The binder covers a mostly helical surface of a MafI family immunity protein from Actinomycetes, where aromatic and aliphatic side chains lie among arginines, glutamines and short loops. It is a minibinder of 63 residues and meets this surface with its second and third helices and the loop between them. Every structure and effect described here is a prediction, and none comes from a measurement.

Target sequence: MDEEIERLARLAVEYHGIGCSVAEITDLLIDKHPDLRSAPFRLSQVLRSAFGLSVHDLQYVTAWVQGEISLETLEERLQVTR

Starting binder sequence: FNPDIRRMFELVEQTPDPEDKFALGLWVKSALTPFAAGDVSEEFMREMMEEFEREVEAALAAQ

Predicted structure:
């Protein structure tokens, strides 16, 4: 069951509604739930549920979270513009 | 062994852009442990595999 995923997804949607970008929302989620930094596929579930991100975008967000690419690279590669 | 995860590894190999291939490979590898532990649903894995397949097919058609 994914009740935690859905709760986190609703929180992500709330942050988006007040103007946070996907990158800022990801940081806020990890700040509140540090385990997500070591669980990139679970983070993918949250962001997919919240925003319907493509596999392309999910893999770049998780790469950024894991320290594999810079924020600048993430912003260059994301197809979602927010 | 989950056939959707196996298919996703095959899709990584078919991905034409080397930077995408590298990052996707890491992402698919990150699914192995939580799926084996039951922390990721089969429904989500199937959805990701199906979308990944569509993205690879589109990328191959574009080359």
């Amino acid at each position: 069951m994914d009740e935690e995923i859905e709760r986190l997804a609703r929180l992500a949607v709330e942050y988006h509604g007040i103007g946070c970008s996907v990158a800022e929302i990801t940081d806020l989620l990890i700040d509140k739930h540090p385990d997500l930094r070591s669980a990139p596929f679970r983070l993918s579930q949250v962001l997919r549920s919240a925003f319907g991100l493509s596999v392309h975008d999910l893999q770049y967000v998780t790469a950024w979270v894991q320290g594999e690419i810079s924020l600048e690279t993430l912003e260059e590669r994301l197809q979602v513009t927010r | 062994f989950n056939p959707d995860i196996r298919r996703m590894f095959e899709l990584v190999e078919q991905t034409p852009d080397p930077e995408d291939k590298f990052a996707l490979g890491l992402w698919v590898k990150s699914a192995l442990t939580p799926f084996a532990a039951g922390d990721v649903s089969e429904e989500f894995m199937r959805e990701m595999m199906e979308e990944f397949e569509r993205e690879v097919e589109a990328a191959l058609a574009a080359q």

Each trial is made on the best design so far and compared with it. Trial 1 is E51R, in helix 3, where the binder's glutamate forms a salt bridge with target R48, touches target V55 and hydrogen-bonds to its backbone. The result is a large predicted loss. The variant cannot be placed on the target with confidence, plausibly because arginine sets a positive charge beside R48 and cannot accept a backbone hydrogen bond.

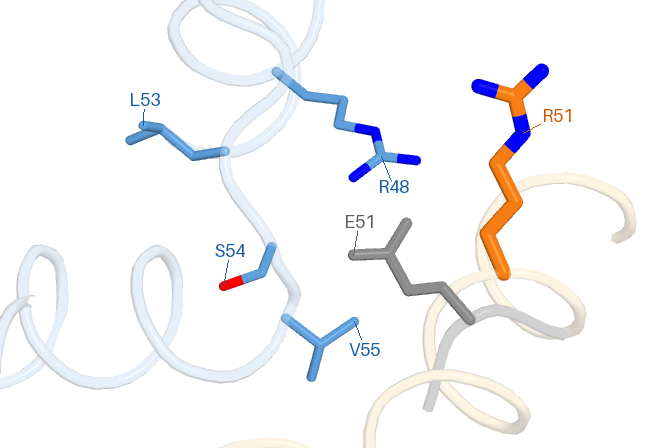
E51R overlaid on the earlier pose near target R48 and V55, with the old side chain gray, the new one orange and target residues blue. Dashes in these pictures mark polar contacts in a single prediction; the text goes by what most predictions agree on, which may be fewer bonds.

Trial 2, E55I, replaces a helix 3 glutamate that rests against target V55 and H56 and hydrogen-bonds to their backbone. It is predicted to weaken binding greatly, and no reliable pose emerges. Isoleucine has no polar group, so it probably leaves that stretch of target backbone without a partner.

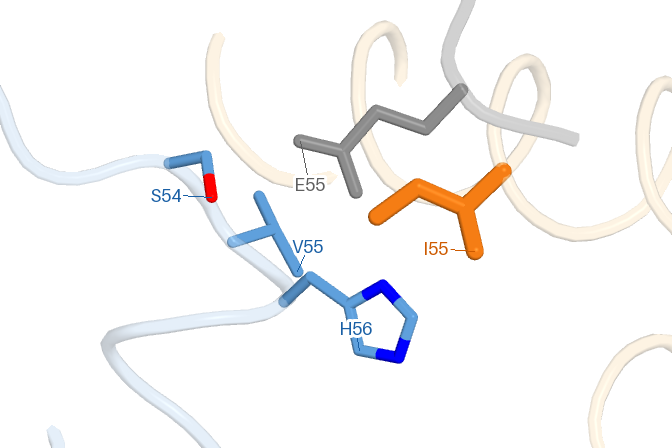
E55I beside target S54, V55 and H56.

Trial 3 combines L26Q/M48R/E51R. Binder L26, in helix 2, touches target E68, while in helix 3 M48 lies against target F41 and R48, and E51 pairs with that same arginine. A large predicted loss follows, with the binding mode uncertain. Added positive charge near target R48 is a likely cause, but E51R alone does similar damage, so the other mutations cannot be judged.

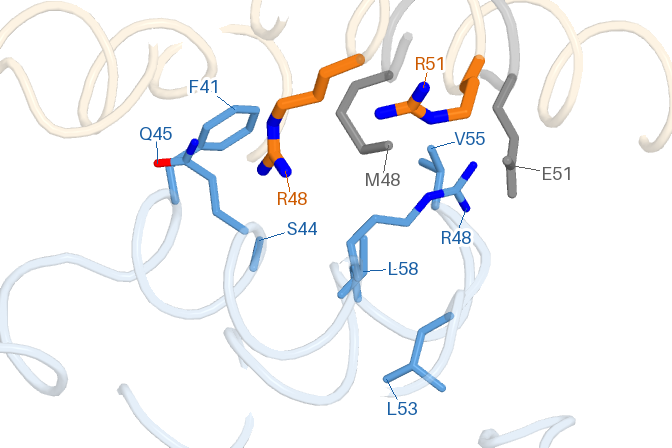
M48R and E51R overlaid on the earlier pose, near target F41, R48 and V55.

In trial 4, D39L/F44Q, the binder's loop residue D39 has a backbone hydrogen bond with target R42, and its helix 3 residue F44 sits against target F41, S44, Q45 and R48. The pair is predicted to weaken binding sharply. There is no dependable complex to inspect. Trading a well-packed ring for a flexible amide could explain this, though the trial does not separate the mutations.

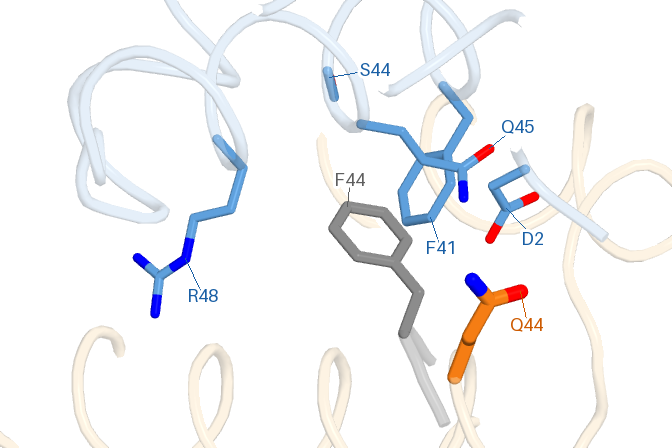
F44Q among target F41, S44, Q45 and R48.

Trial 5 is L24H/S30M/F44Y. In helix 2, L24 touches target Q59 and S30 touches target P40, while F44 is the helix 3 ring beside target F41. The predicted loss is large. H24 hydrogen-bonds to target Q59, M30 reaches target P40 and T62, and Y44 bonds to the backbone of target Q45, but the binder shifts. Its W27 loses a hydrogen bond to target S44, and its E55 lets go of target V55. The new contacts seem to come at the cost of the original fit.

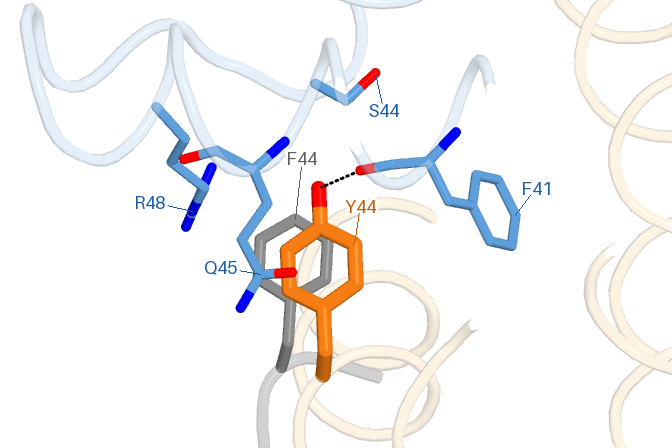
F44Y with target F41, S44, Q45 and R48.

Trial 6, still on the starting design, makes P34D at a helix 2 proline that only grazes target F41. This gives a predicted gain and is carried forward. D34 lies against target A39 and F41 and hydrogen-bonds to the backbone of F41 and R42, and binder V40 now reaches R42 too. These target residues lie near the start of a helix, where free backbone NH groups suit a carboxylate, so the aspartate probably acts as a cap.

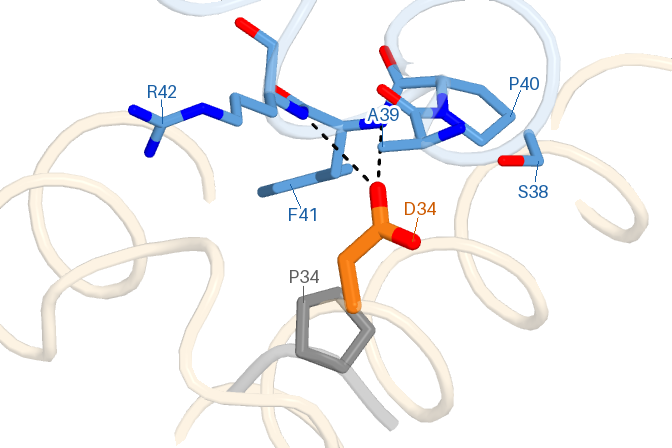
P34D next to target A39, P40, F41 and R42.

Trial 7 pairs W27S/E51D. The helix 2 tryptophan spans target F41, V55, Q59 and T62 and hydrogen-bonds to target S44, while E51 links target R48 and V55. Together the mutations are predicted to weaken binding severely, leaving no trustworthy pose. Serine would vacate much of the central interface, and aspartate keeps its charge but may fall short of R48. Either could be responsible.

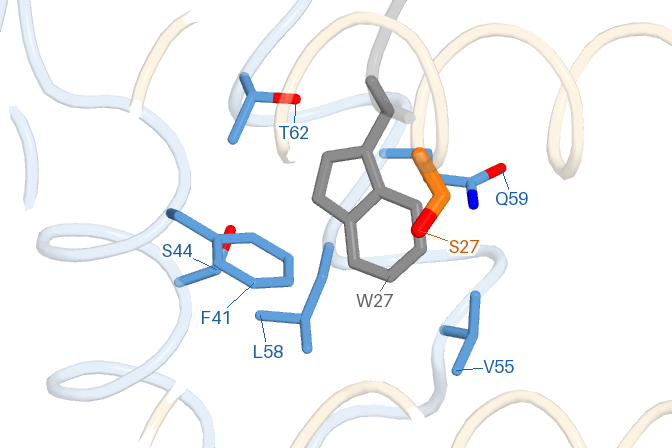
W27S surrounded by target F41, S44, V55, Q59 and T62.

Trial 8, D20Y/S30I, alters helix 2, where D20 hydrogen-bonds to target Y60 and S30 meets target P40. It brings a large predicted loss. Y20 lies against target H56, Q59 and Y60 without the hydrogen bond, and I30 still touches P40. Elsewhere, binder D34 and D39 lose their hydrogen bonds to target R42, and D34 leaves target A39. Extra bulk at either position may disturb the seating of that end of the binder.

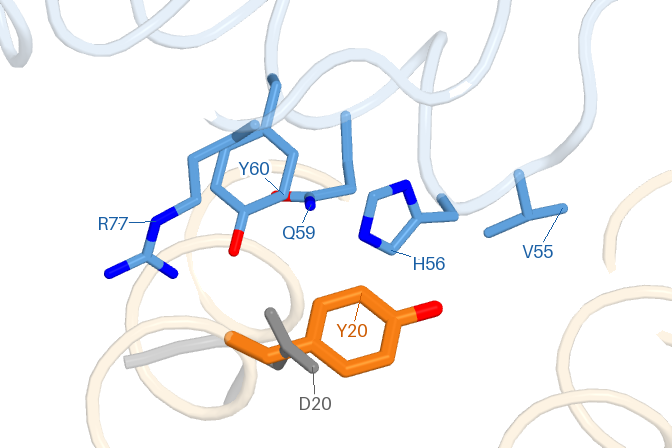
D20Y near target H56, Q59 and Y60.

Trial 9 puts V40R in the binder's loop, where valine nestles against target F41 and R42. The mutation is predicted to weaken binding markedly. R40 finds no lasting partner, binder D39 loses its hold on target R42, and binder E55 loses its hydrogen bond to target V55. A long, positive side chain is probably a poor match for a site between a phenyl ring and another arginine.

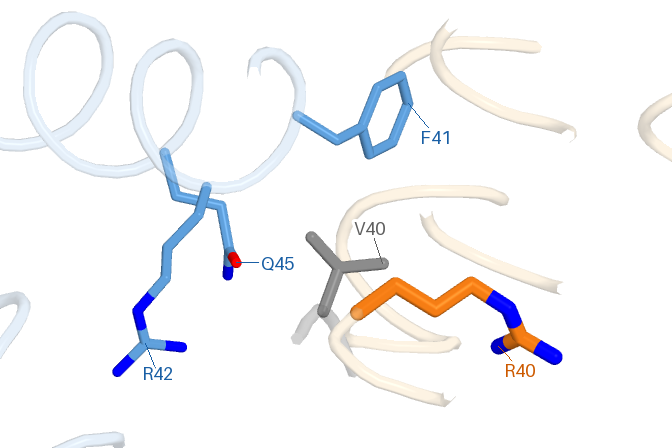
V40R beside target F41, R42 and Q45.

Trial 10 is A31L/E51V/E55D. A31, in helix 2, touches target F41, E51 pairs with target R48, and E55 bonds to the backbone of target V55 and H56. The outcome is a large predicted loss, and the binder's placement is unresolved. Leucine may crowd F41, valine cannot form a salt bridge, and aspartate may not reach the backbone, but their separate shares are unknown.

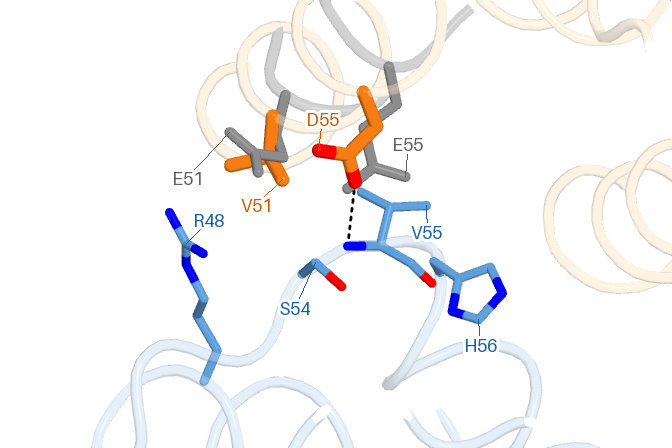
E51V and E55D with target R48, V55 and H56.

Trial 11 joins A23S/D39L. Binder A23, in helix 2, lightly brushes target Q59 and Y60, and D39 rests on target R42 and bonds to it through the backbone. The pair is predicted to strengthen binding and joins P34D in the best design so far. S23 hydrogen-bonds to Q59 and touches Y60, while L39 keeps the old contacts with R42, as a backbone bond needs no particular side chain. This trial alone cannot assign the credit.

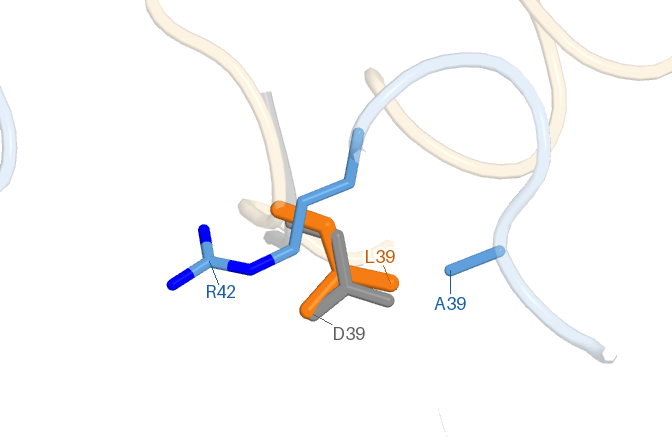
D39L near target A39 and R42.

Trial 12, S23A, removes the hydroxyl that bonds to target Q59. A predicted gain results, and alanine is kept. A23 now fits against target Q59 and Y60. Binder D17 gains a salt bridge with target R77, E19 a backbone hydrogen bond to target Y60, and W27 a contact with target L58, suggesting that helix 2 sits more snugly. The design now differs from that of trial 6 only by D39L, so the leucine accounts for the net gain, although its own contacts do not show why.

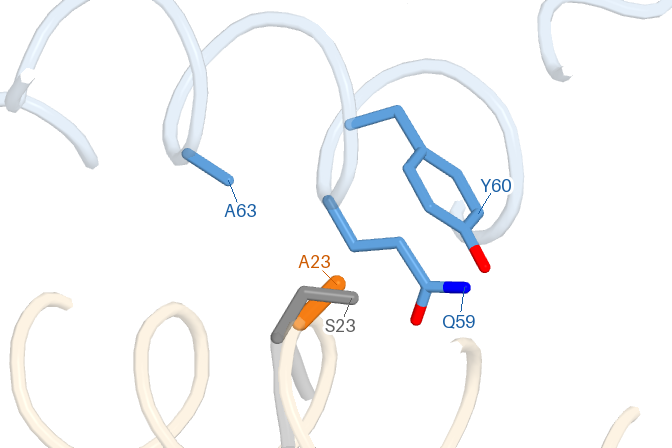
S23A facing target Q59, Y60 and A63.

Trial 13, L24A, shortens a helix 2 leucine that leans on target Q59. Predicted binding is about the same, and the mutation is not adopted. A24 scarcely reaches Q59, binder W27 loses target L58, and binder F44 loses target S44. These contacts appear to contribute little.

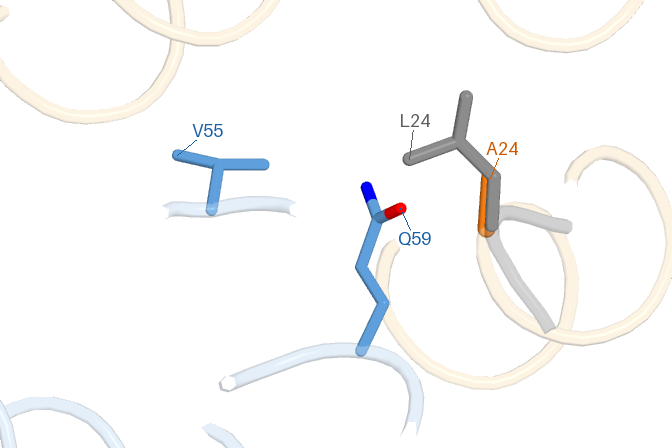
L24A near target V55 and Q59.

Trial 14 makes T33K at a helix 2 position with no consistent target contact. There is no appreciable predicted gain or loss, so the best design so far stands. K33 hydrogen-bonds to the backbone of target S38. A bond at the rim, made by a flexible side chain competing with water, may be worth little.

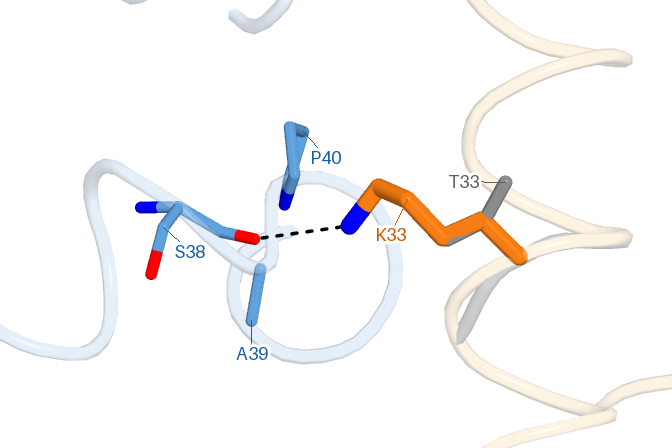
T33K alongside target S38, A39 and P40.

Trial 15, F1M, changes the binder's first residue, which lies in a loop and does not engage the target. Predicted binding is essentially unchanged, and phenylalanine stays. M1 likewise finds no partner. Binder D17 loses its salt bridge with target R77, and E19 and D20 lose their backbone bonds to target Y60. No direct contact explains these distant changes, but the bonds seem dispensable.

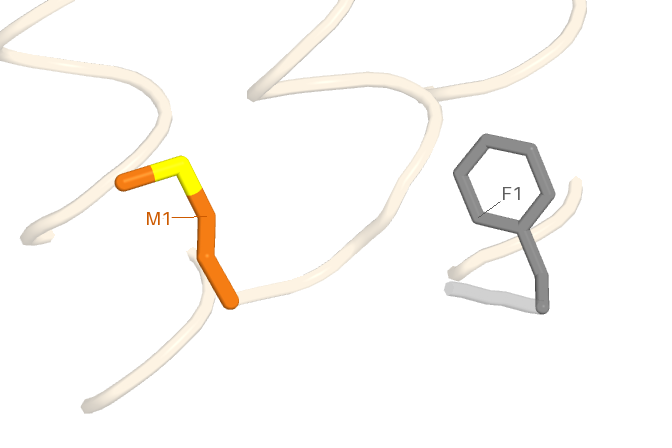
F1M with the old binder overlaid on the new pose and no target residue near enough to draw.

Trial 16 combines L24A/T33K/M45V. Binder L24 touches target Q59, T33 has no regular partner, and M45, in helix 3, lies against target F41. The combination is predicted to strengthen binding and is kept. A24 and V45 only skim Q59 and F41 respectively, and K33 bonds to the backbone of target S38. Binder F44 loses target S44, and binder E47 loses its salt bridge with target R48. The contacts do not explain the gain. L24A and T33K each change little alone, which points to M45V or a joint effect, but M45V is not tested by itself.

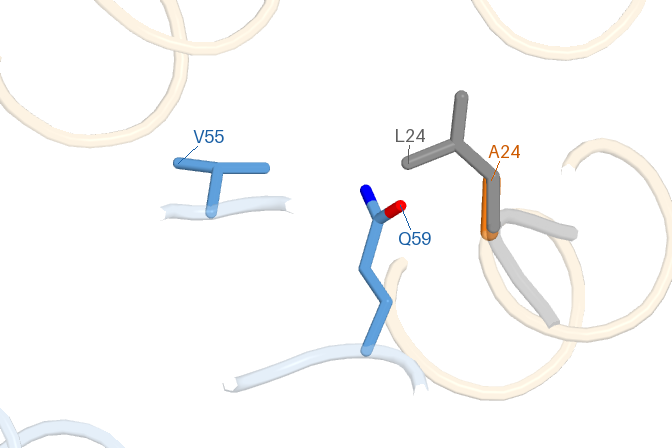
L24A, one of the combined mutations, beside target V55 and Q59.

The best design overall is that of trial 16, which carries L24A/T33K/P34D/D39L/M45V. It shows a large predicted gain over the start, and its interface is modelled with confidence.

Final binder sequence: FNPDIRRMFELVEQTPDPEDKFAAGLWVKSALKDFAAGLVSEEFVREMMEEFEREVEAALAAQ

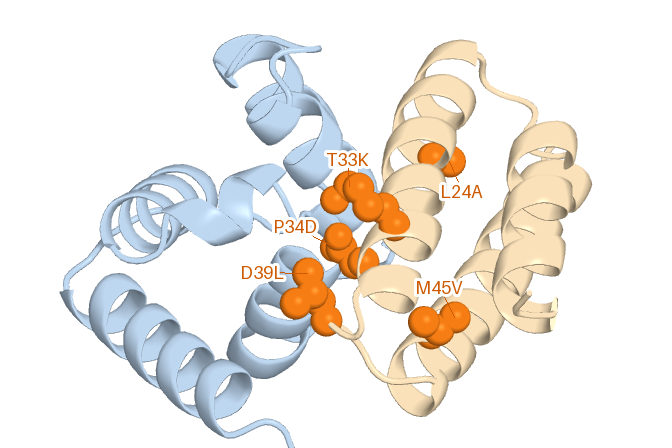
The whole final complex, with the target pale blue, the binder pale orange and side chains that differ from the start as orange spheres.

Against this target, the predictions favor a nonpolar center over target F41 and V55. Binder W27 spans the two, with A31, V40, F44 and M48 around F41, and F52 on V55. This suggests keeping large aromatics at binder positions 27 and 44, small side chains at 30 and 31, and a compact nonpolar one at 40, though of these only position 40 is varied alone.

Around that center, they favor acidic binder residues: D34 for the backbone of target F41 and R42, E51 for target R48, and E55 for the backbone of target V55 and H56. Binder D20 adds a hydrogen bond to target Y60. Alanine is preferred to serine at binder position 23, and leucine to aspartate at 39, while 1, 24 and 33 tolerate change. The predictions disfavor arginine at binder positions 40 and 51, next to the target's own arginines, as well as a nonpolar replacement for E55 and bulkier combinations that add contacts while displacing existing hydrogen bonds.